Interviewer: What surface does the binder cover on this target, a methylmalonyl-CoA epimerase from a Chloroflexota bacterium?

Designer: A patch of helices, strands and loops, mixing charged and hydrophobic side chains. Every structure and outcome here is a computer prediction, with nothing measured.

Interviewer: The target sequence is: MKVEKVDHISIAVRDLEAAVERWQAMLGLQVARRYRDEEGEKINVAQFQVGETIIELMEPTSPDSEVQKFLDRRGEGIMLLSLRVEDCKQALQELQGKGAVVIDQEPRRFGEARFGFVHPKSFNGVLLELISGT

The starting nanobody is: QVQLQESGGGLVQAGGSLRLSCAASGSLSDDMSVGWYRQAPGKQRELVAAIYTWWFDRYANSVKGRFTISRDNAANTVYLQMNSLKPEDTAVYYCNVIEFLGPIKYVEYWGQGTQVTVSS

Here is the predicted structure of the unmutated complex.
Amino acid sequence: MKVEKVDHISIAVRDLEAAVERWQAMLGLQVARRYRDEEGEKINVAQFQVGETIIELMEPTSPDSEVQKFLDRRGEGIMLLSLRVEDCKQALQELQGKGAVVIDQEPRRFGEARFGFVHPKSFNGVLLELISGT
Amino acid sequence: QVQLQESGGGLVQAGGSLRLSCAASGSLSDDMSVGWYRQAPGKQRELVAAIYTWWFDRYANSVKGRFTISRDNAANTVYLQMNSLKPEDTAVYYCNVIEFLGPIKYVEYWGQGTQVTVSS
Repeated sequence: MKVEKVDHISIAVRDLEAAVERWQAMLGLQVARRYRDEEGEKINVAQFQVGETIIELMEPTSPDSEVQKFLDRRGEGIMLLSLRVEDCKQALQELQGKGAVVIDQEPRRFGEARFGFVHPKSFNGVLLELISGT
Repeated sequence: QVQLQESGGGLVQAGGSLRLSCAASGSLSDDMSVGWYRQAPGKQRELVAAIYTWWFDRYANSVKGRFTISRDNAANTVYLQMNSLKPEDTAVYYCNVIEFLGPIKYVEYWGQGTQVTVSS
């Protein structure tokens, strides 16, 4: 596979608007995009464009959200690192062949995007996402 | 070494509930991933639900909102609560555990399976 760039870094927060206000005031950043995904990942999202990458703040919208579970166990902080690749499925298969535990052998779908996760034990405790079609 | 034994399968009417249990002979720890897979006749085995870490889990789309995976490490047991069962949930259900030996080395353990049959 070829890793093209860091697509985004996602940060779990308890209160999205409070976090947005802090990041804007302290770093002079401006929110570039907001969205809500209540049906899929059950999150509210605010994104900052920082050079060629995105810093994404996520708050859960439901107790069932993986973000809520992360907050309950780890508190606020960086939850995942997402790397853009040309072909997500091929990249996940390549990592599995190298001995990594691939969580999503079949990529998840969001619009044209395809993405999947690799177990944190394979990457020094980092939850790695591979994404294509962004 | 971990040996896995499923129980709790059986015949149930559509709309009903079942709770599957998976007893492990060795200690389960938070570092291990646990899961349930199923295989219907003539089909490939598919993931139903998994807990990869204590904060990251996954469900097949067909079971979201109806099934809940859980674990009790003190009892060395993994559970699958199945509600609002449908005939298409009919399958042999298998318990799976992944033990990590390193970043690129792991062992998978599988149970023998338990039959779930959902009648209309």

Numbering runs sequentially along each chain, and mutations are always the binder's. What about P103→W, in CDR3?

Designer: The starting design is our baseline, and it has no reliable docking position, so P103 has no known partner. The mutation is expected to reduce affinity, and the binder remains unplaced.

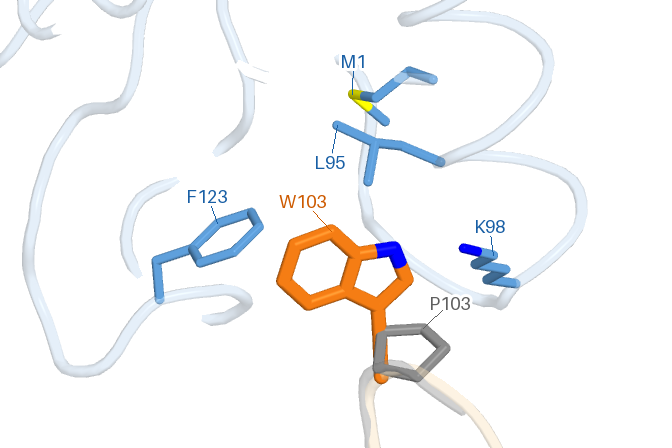
P103→W near target K98 and F123, with the old side chain gray, the new one orange and target residues blue. Here and below, any dashes link polar atoms that lie close in one sampled model; the discussion ignores those that don't recur across predictions.

Interviewer: And F100→Q, in the same loop?

Designer: F100 also lacks defined contacts. Computed binding goes down. Replacing the ring with a polar amide yields no dependable pose.

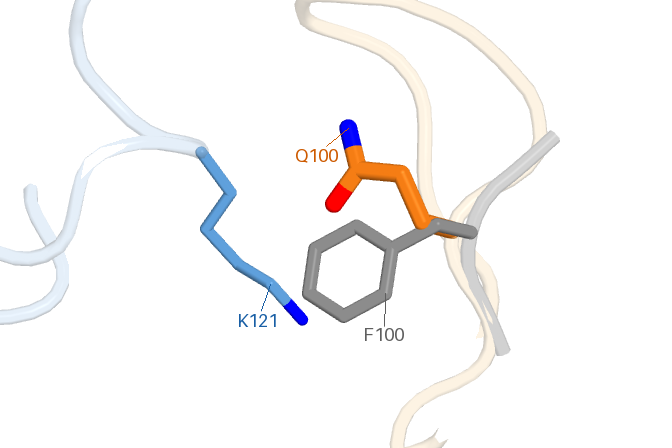
F100→Q near target K121.

Interviewer: What about D31→W in CDR1, with T53→Y and F56→W in CDR2?

Designer: None has an established partner. The candidate comes out behind in the prediction, and the added aromatic bulk fails to settle the binder.

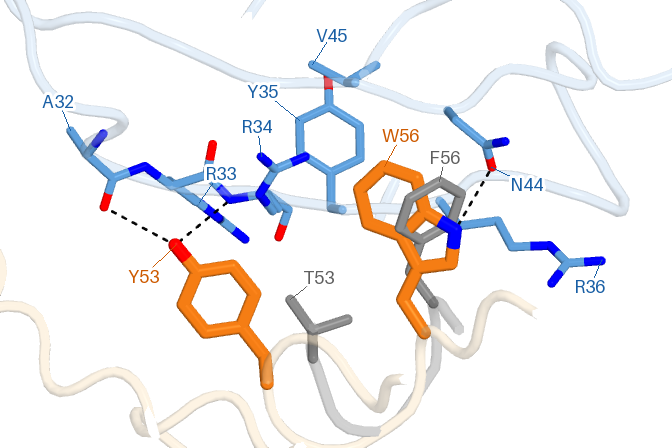
F56→W and T53→Y near target R33, R34 and Y35.

Interviewer: Y106→W, in CDR3?

Designer: What Y106 touches is unclear at this stage. Tryptophan is predicted to be deleterious, with no trustworthy contacts to explain why.

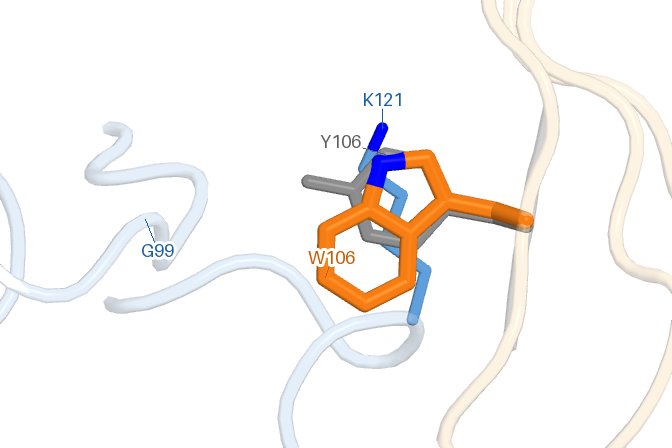
Y106→W near target G99 and K121.

Interviewer: How about T53→S, R58→Y and F100→M together?

Designer: Their original contacts are likewise unknown. This candidate is predicted to bind more weakly, and its placement stays uncertain.

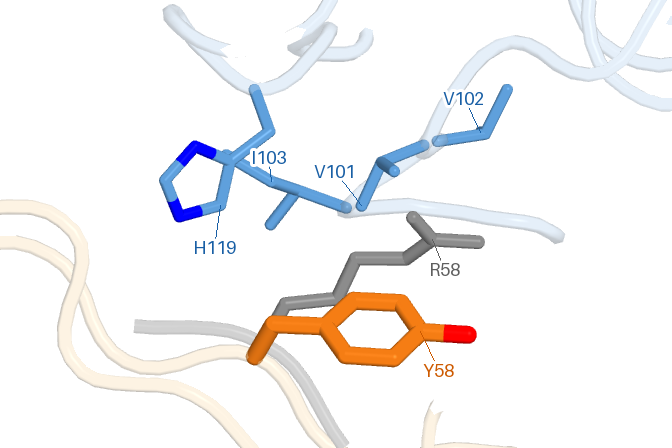
R58→Y near target V101, I103 and H119.

Interviewer: And R58→S alone?

Designer: This removes a CDR2 positive charge with no assigned partner. Computed binding falls, again without a convincing pose to interpret.

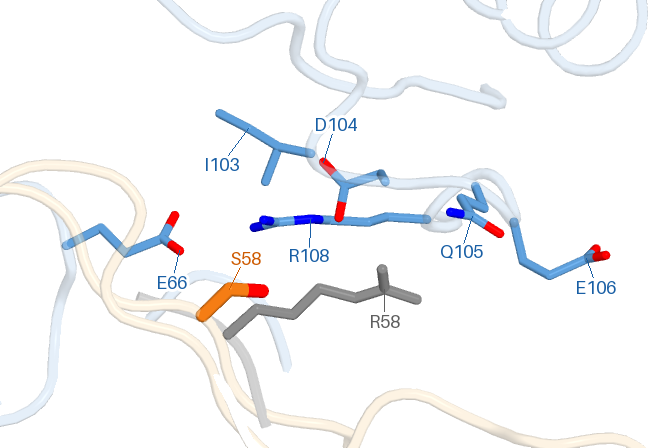
R58→S near target E66, D104 and R108.

Interviewer: S33→T, in CDR1?

Designer: That adds a methyl group to a serine whose contacts are unresolved. It is predicted to be neutral. The binder still does not settle, and the starting design remains the baseline.

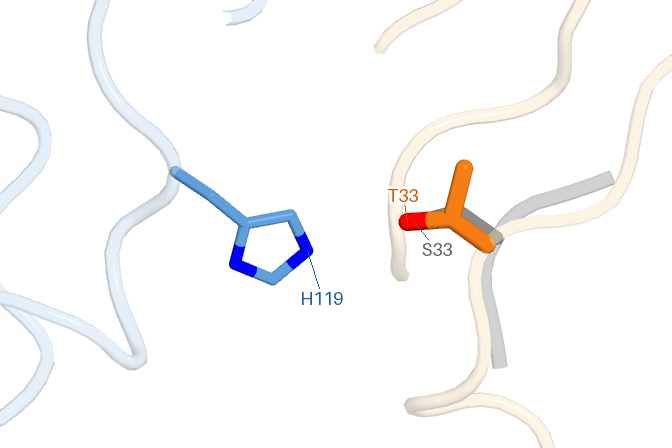
S33→T near target H119.

Interviewer: What about D30→E, W54→F and I104→L, one in each CDR?

Designer: None of the old residues has a dependable contact. Together, the mutations are expected to enhance affinity greatly, and this becomes the baseline. A clear pose appears: F54 lies against target R73 and R74, L104 rests on target G99, and E30 has no consistent partner. Subtle changes of shape may let the loops seat, but we cannot credit any single mutation.

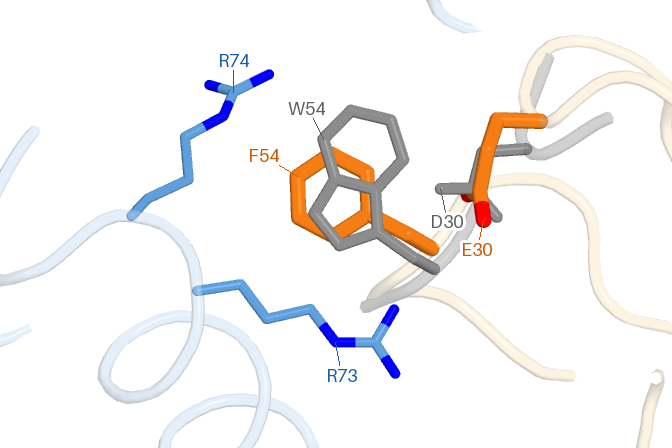
W54→F and D30→E, with target R73 and R74.

Interviewer: From there, Y52→F, Y59→F and F100→M?

Designer: Y52 sits against target I103 and H119, with a backbone hydrogen bond to H119. Y59 makes no lasting contact, while F100 covers target V101, H119 and K121. The candidate is predicted to bind far more weakly, and the pose is lost. Flexible methionine may replace F100's flat ring poorly, though the other mutations could contribute.

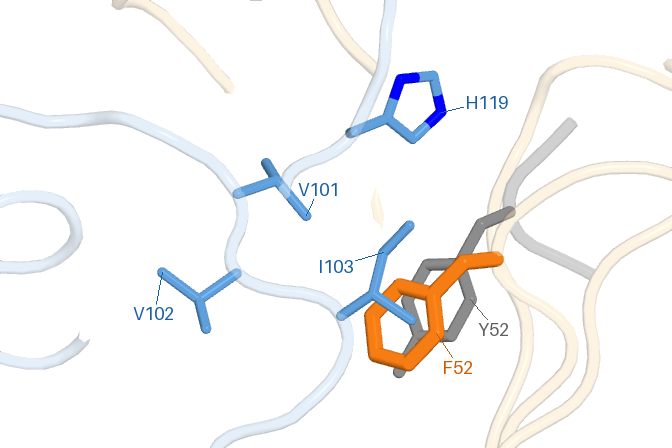
Y52→F near target V101, I103 and H119.

Interviewer: D31→W, R58→A and L104→R?

Designer: D31 forms a salt bridge with target K121. R58 pairs with target E66 and D104 and touches F117, though it lies near the like-charged R108. L104 meets target G99. Computed binding drops sharply, leaving no reliable pose. Removing the charge pairs is a plausible cause, as is putting a long, charged arginine at 104.

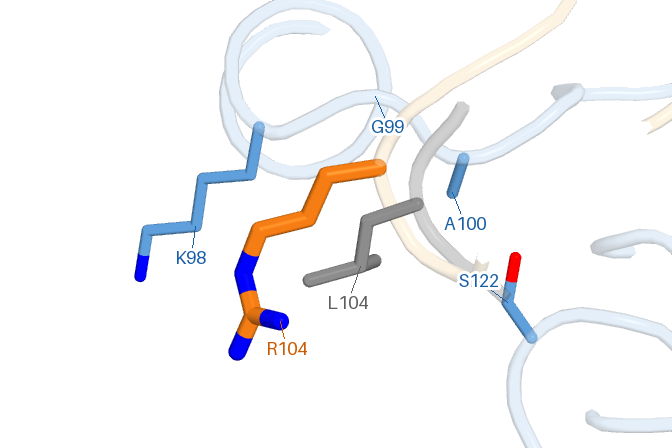
L104→R overlaid on the baseline pose, near target K98, G99 and S122.

Interviewer: What about just L104→T?

Designer: Starting from the same leucine against target G99, this is expected to reduce affinity. Threonine still touches G99, so the contacts alone do not explain it. Perhaps a shorter, more polar side chain covers that loop less well.

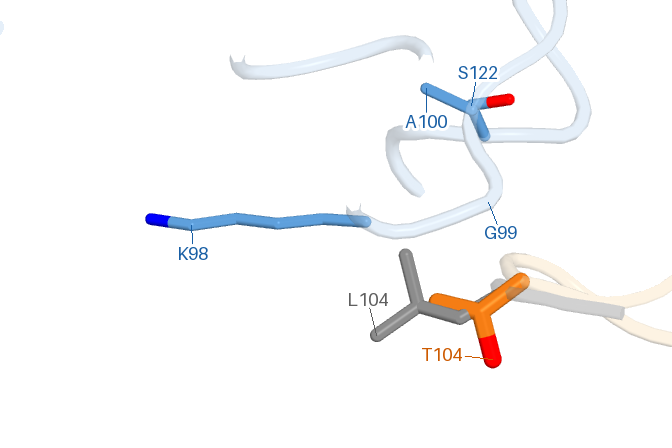
L104→T near target K98, G99 and A100.

Interviewer: F54→D, F56→I and L101→R?

Designer: F54 leans on target R73 and R74, and F56 on target E66, I103, F117 and L127. L101 has no regular partner. The combination is predicted to be strongly deleterious, and docking becomes uncertain. It removes aromatic surface and introduces charges at once, so the cause is unresolved.

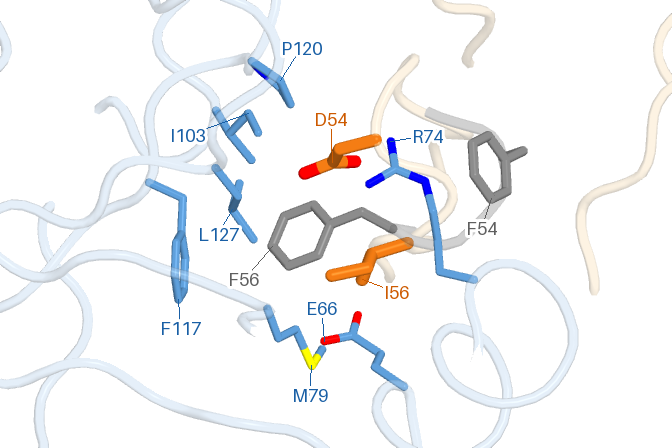
F56→I and F54→D overlaid on the baseline pose, near target R74, I103 and L127.

Interviewer: W55→D, R58→H and F100→I?

Designer: W55 rests on target K69 and F70, R58 pairs with target E66 and D104, and F100 covers target V101, H119 and K121. This comes out far behind in the prediction, with no settled pose. Aspartate offers little hydrophobic surface, histidine is mostly uncharged and isoleucine has no ring. Any of these could matter.

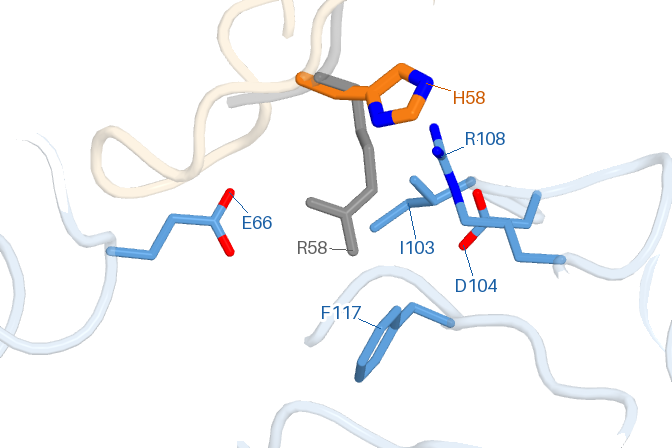
R58→H overlaid on the baseline pose, near target E66, D104 and R108.

Interviewer: And Y52→F by itself?

Designer: That removes the hydroxyl from the ring beside target I103 and H119. Computed binding goes up greatly, giving a new baseline. F52 keeps those contacts and the backbone hydrogen bond. Elsewhere, W55 gains target P120, F56 gains target M79, and R58 pairs with target E41. D31 loses its salt bridge, while F54 and W55 stop packing against target R73 and K69, respectively.

A less polar ring may let the loop reseat, although the unchanged local contacts leave that uncertain. The earlier candidate containing Y52→F probably suffers from its other mutations.

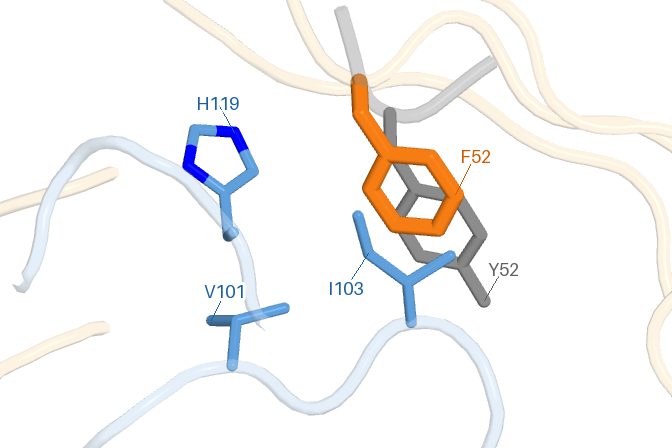
Y52→F near target V101, I103 and H119.

Interviewer: What about F52→Y, with F54→D and F56→L?

Designer: F52 contacts target I103 and H119. F54 touches target R74 and makes a backbone hydrogen bond to R73. F56 lies against target M79, I103, F117 and L127. The set is predicted to be neutral, so the baseline stays. Y52 retains the contacts, L56 reaches only target E66 and I103, and D54 forms salt bridges with target R73 and R74. That charge pairing may offset the restored hydroxyl and the smaller residue at 56.

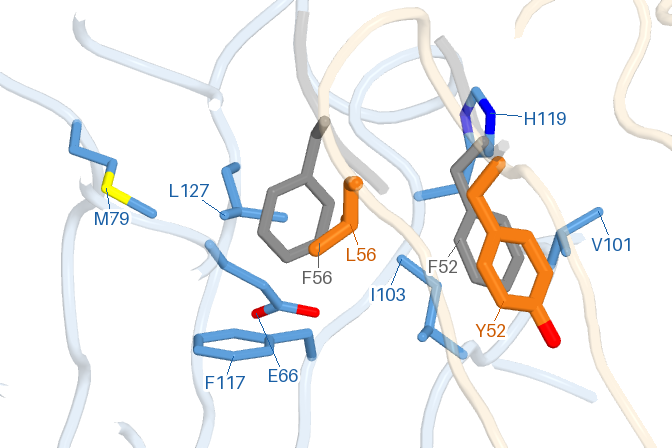
F56→L and F52→Y near target E66, I103 and H119.

Interviewer: T53→S, P103→L and L104→N?

Designer: T53 grazes target P120, P103 makes a backbone hydrogen bond to target S122, and L104 brushes target K98, G99, A100 and S122. The candidate is predicted to bind much more weakly and has no dependable placement. Losing proline may loosen CDR3, and asparagine may be too polar at 104, but neither effect is isolated.

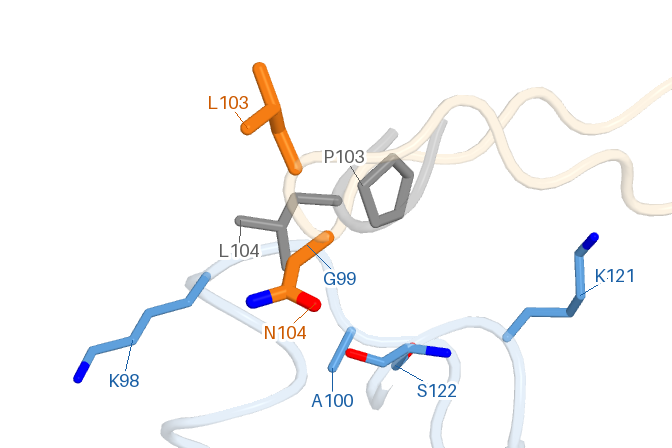
L104→N and P103→L near target G99, K121 and S122.

Interviewer: W55→Y, F56→I and D57→Y, all in CDR2?

Designer: W55 contacts target F70, R74, P120 and L127, and F56 covers target M79, I103, F117 and L127. D57 touches target K69 and pairs with R73. The candidate comes out ahead in the prediction and becomes the baseline.

Y55 now meets target K69, F70, M79 and L127, while I56 keeps I103 and L127. Y57 lies along target K69 and makes a backbone hydrogen bond to E66. E30 and D31 gain salt bridges with target R73 and K121, respectively, while R58 loses its pairing with target E41. The loop may share the hydrophobic surface better, though the credit belongs to the set.

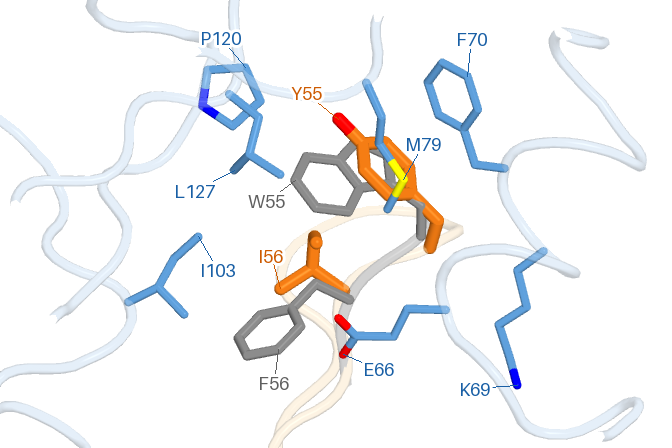
W55→Y and F56→I near target F70, M79, I103 and L127.

Interviewer: And Y57→A?

Designer: Y57 has that contact with target K69 and the backbone bond to E66. Alanine is expected to reduce affinity severely, and the pose is no longer reliable. Since alanine can still make backbone hydrogen bonds, the lost ring probably matters, either by covering the lysine's hydrocarbon chain or by supporting the loop.

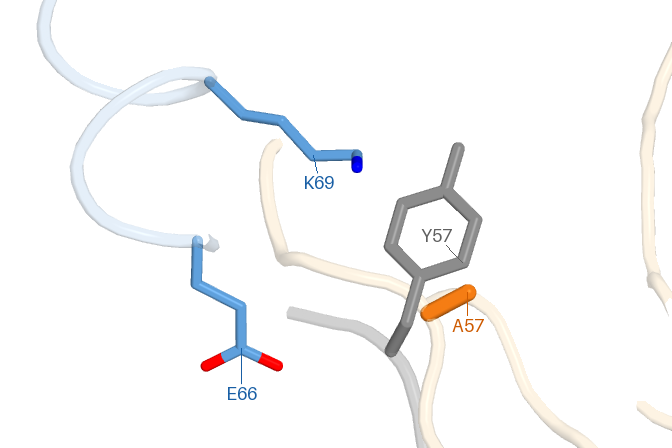
Y57→A overlaid on the baseline pose, near target E66 and K69.

Interviewer: Which design is best overall?

Designer: The one carrying D30→E, Y52→F, W54→F, W55→Y, F56→I, D57→Y and I104→L. It is predicted to bind far more tightly than the start, with a confidently modelled interface.

Its sequence is: QVQLQESGGGLVQAGGSLRLSCAASGSLSEDMSVGWYRQAPGKQRELVAAIFTFYIYRYANSVKGRFTISRDNAANTVYLQMNSLKPEDTAVYYCNVIEFLGPLKYVEYWGQGTQVTVSS

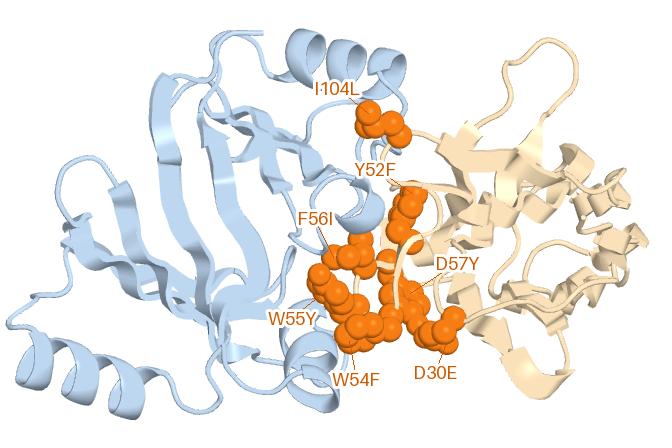
The final complex, with the target pale blue, the binder pale orange and side chains that differ from the start as orange spheres.

Interviewer: What does this target want from a binder?

Designer: The predictions favor a largely aromatic CDR2. That means phenylalanine at 52 against target V101, I103 and H119, tyrosine at 55 against target F70, M79 and L127, and tyrosine at 57 along target K69. Position 56 suits a hydrophobe facing target I103 and L127, but need not be aromatic. At 54, phenylalanine meets target R73 and R74, and aspartate is tolerated in one combination.

Complementary charges surround this core: binder E30 with target R73, D31 with target K121, and R58 with target E66 and D104. Binder S33 hydrogen-bonds to target H119. In CDR3, the favored design keeps I98, F100 and Y106 against target V101, P103 at target S122, and L104 at target G99.

The predictions argue against trimming 57 to alanine or putting threonine at 104. Replacing R58, F100 or P103 also looks unfavorable, although that evidence comes from combined mutations or from candidates without a reliable pose.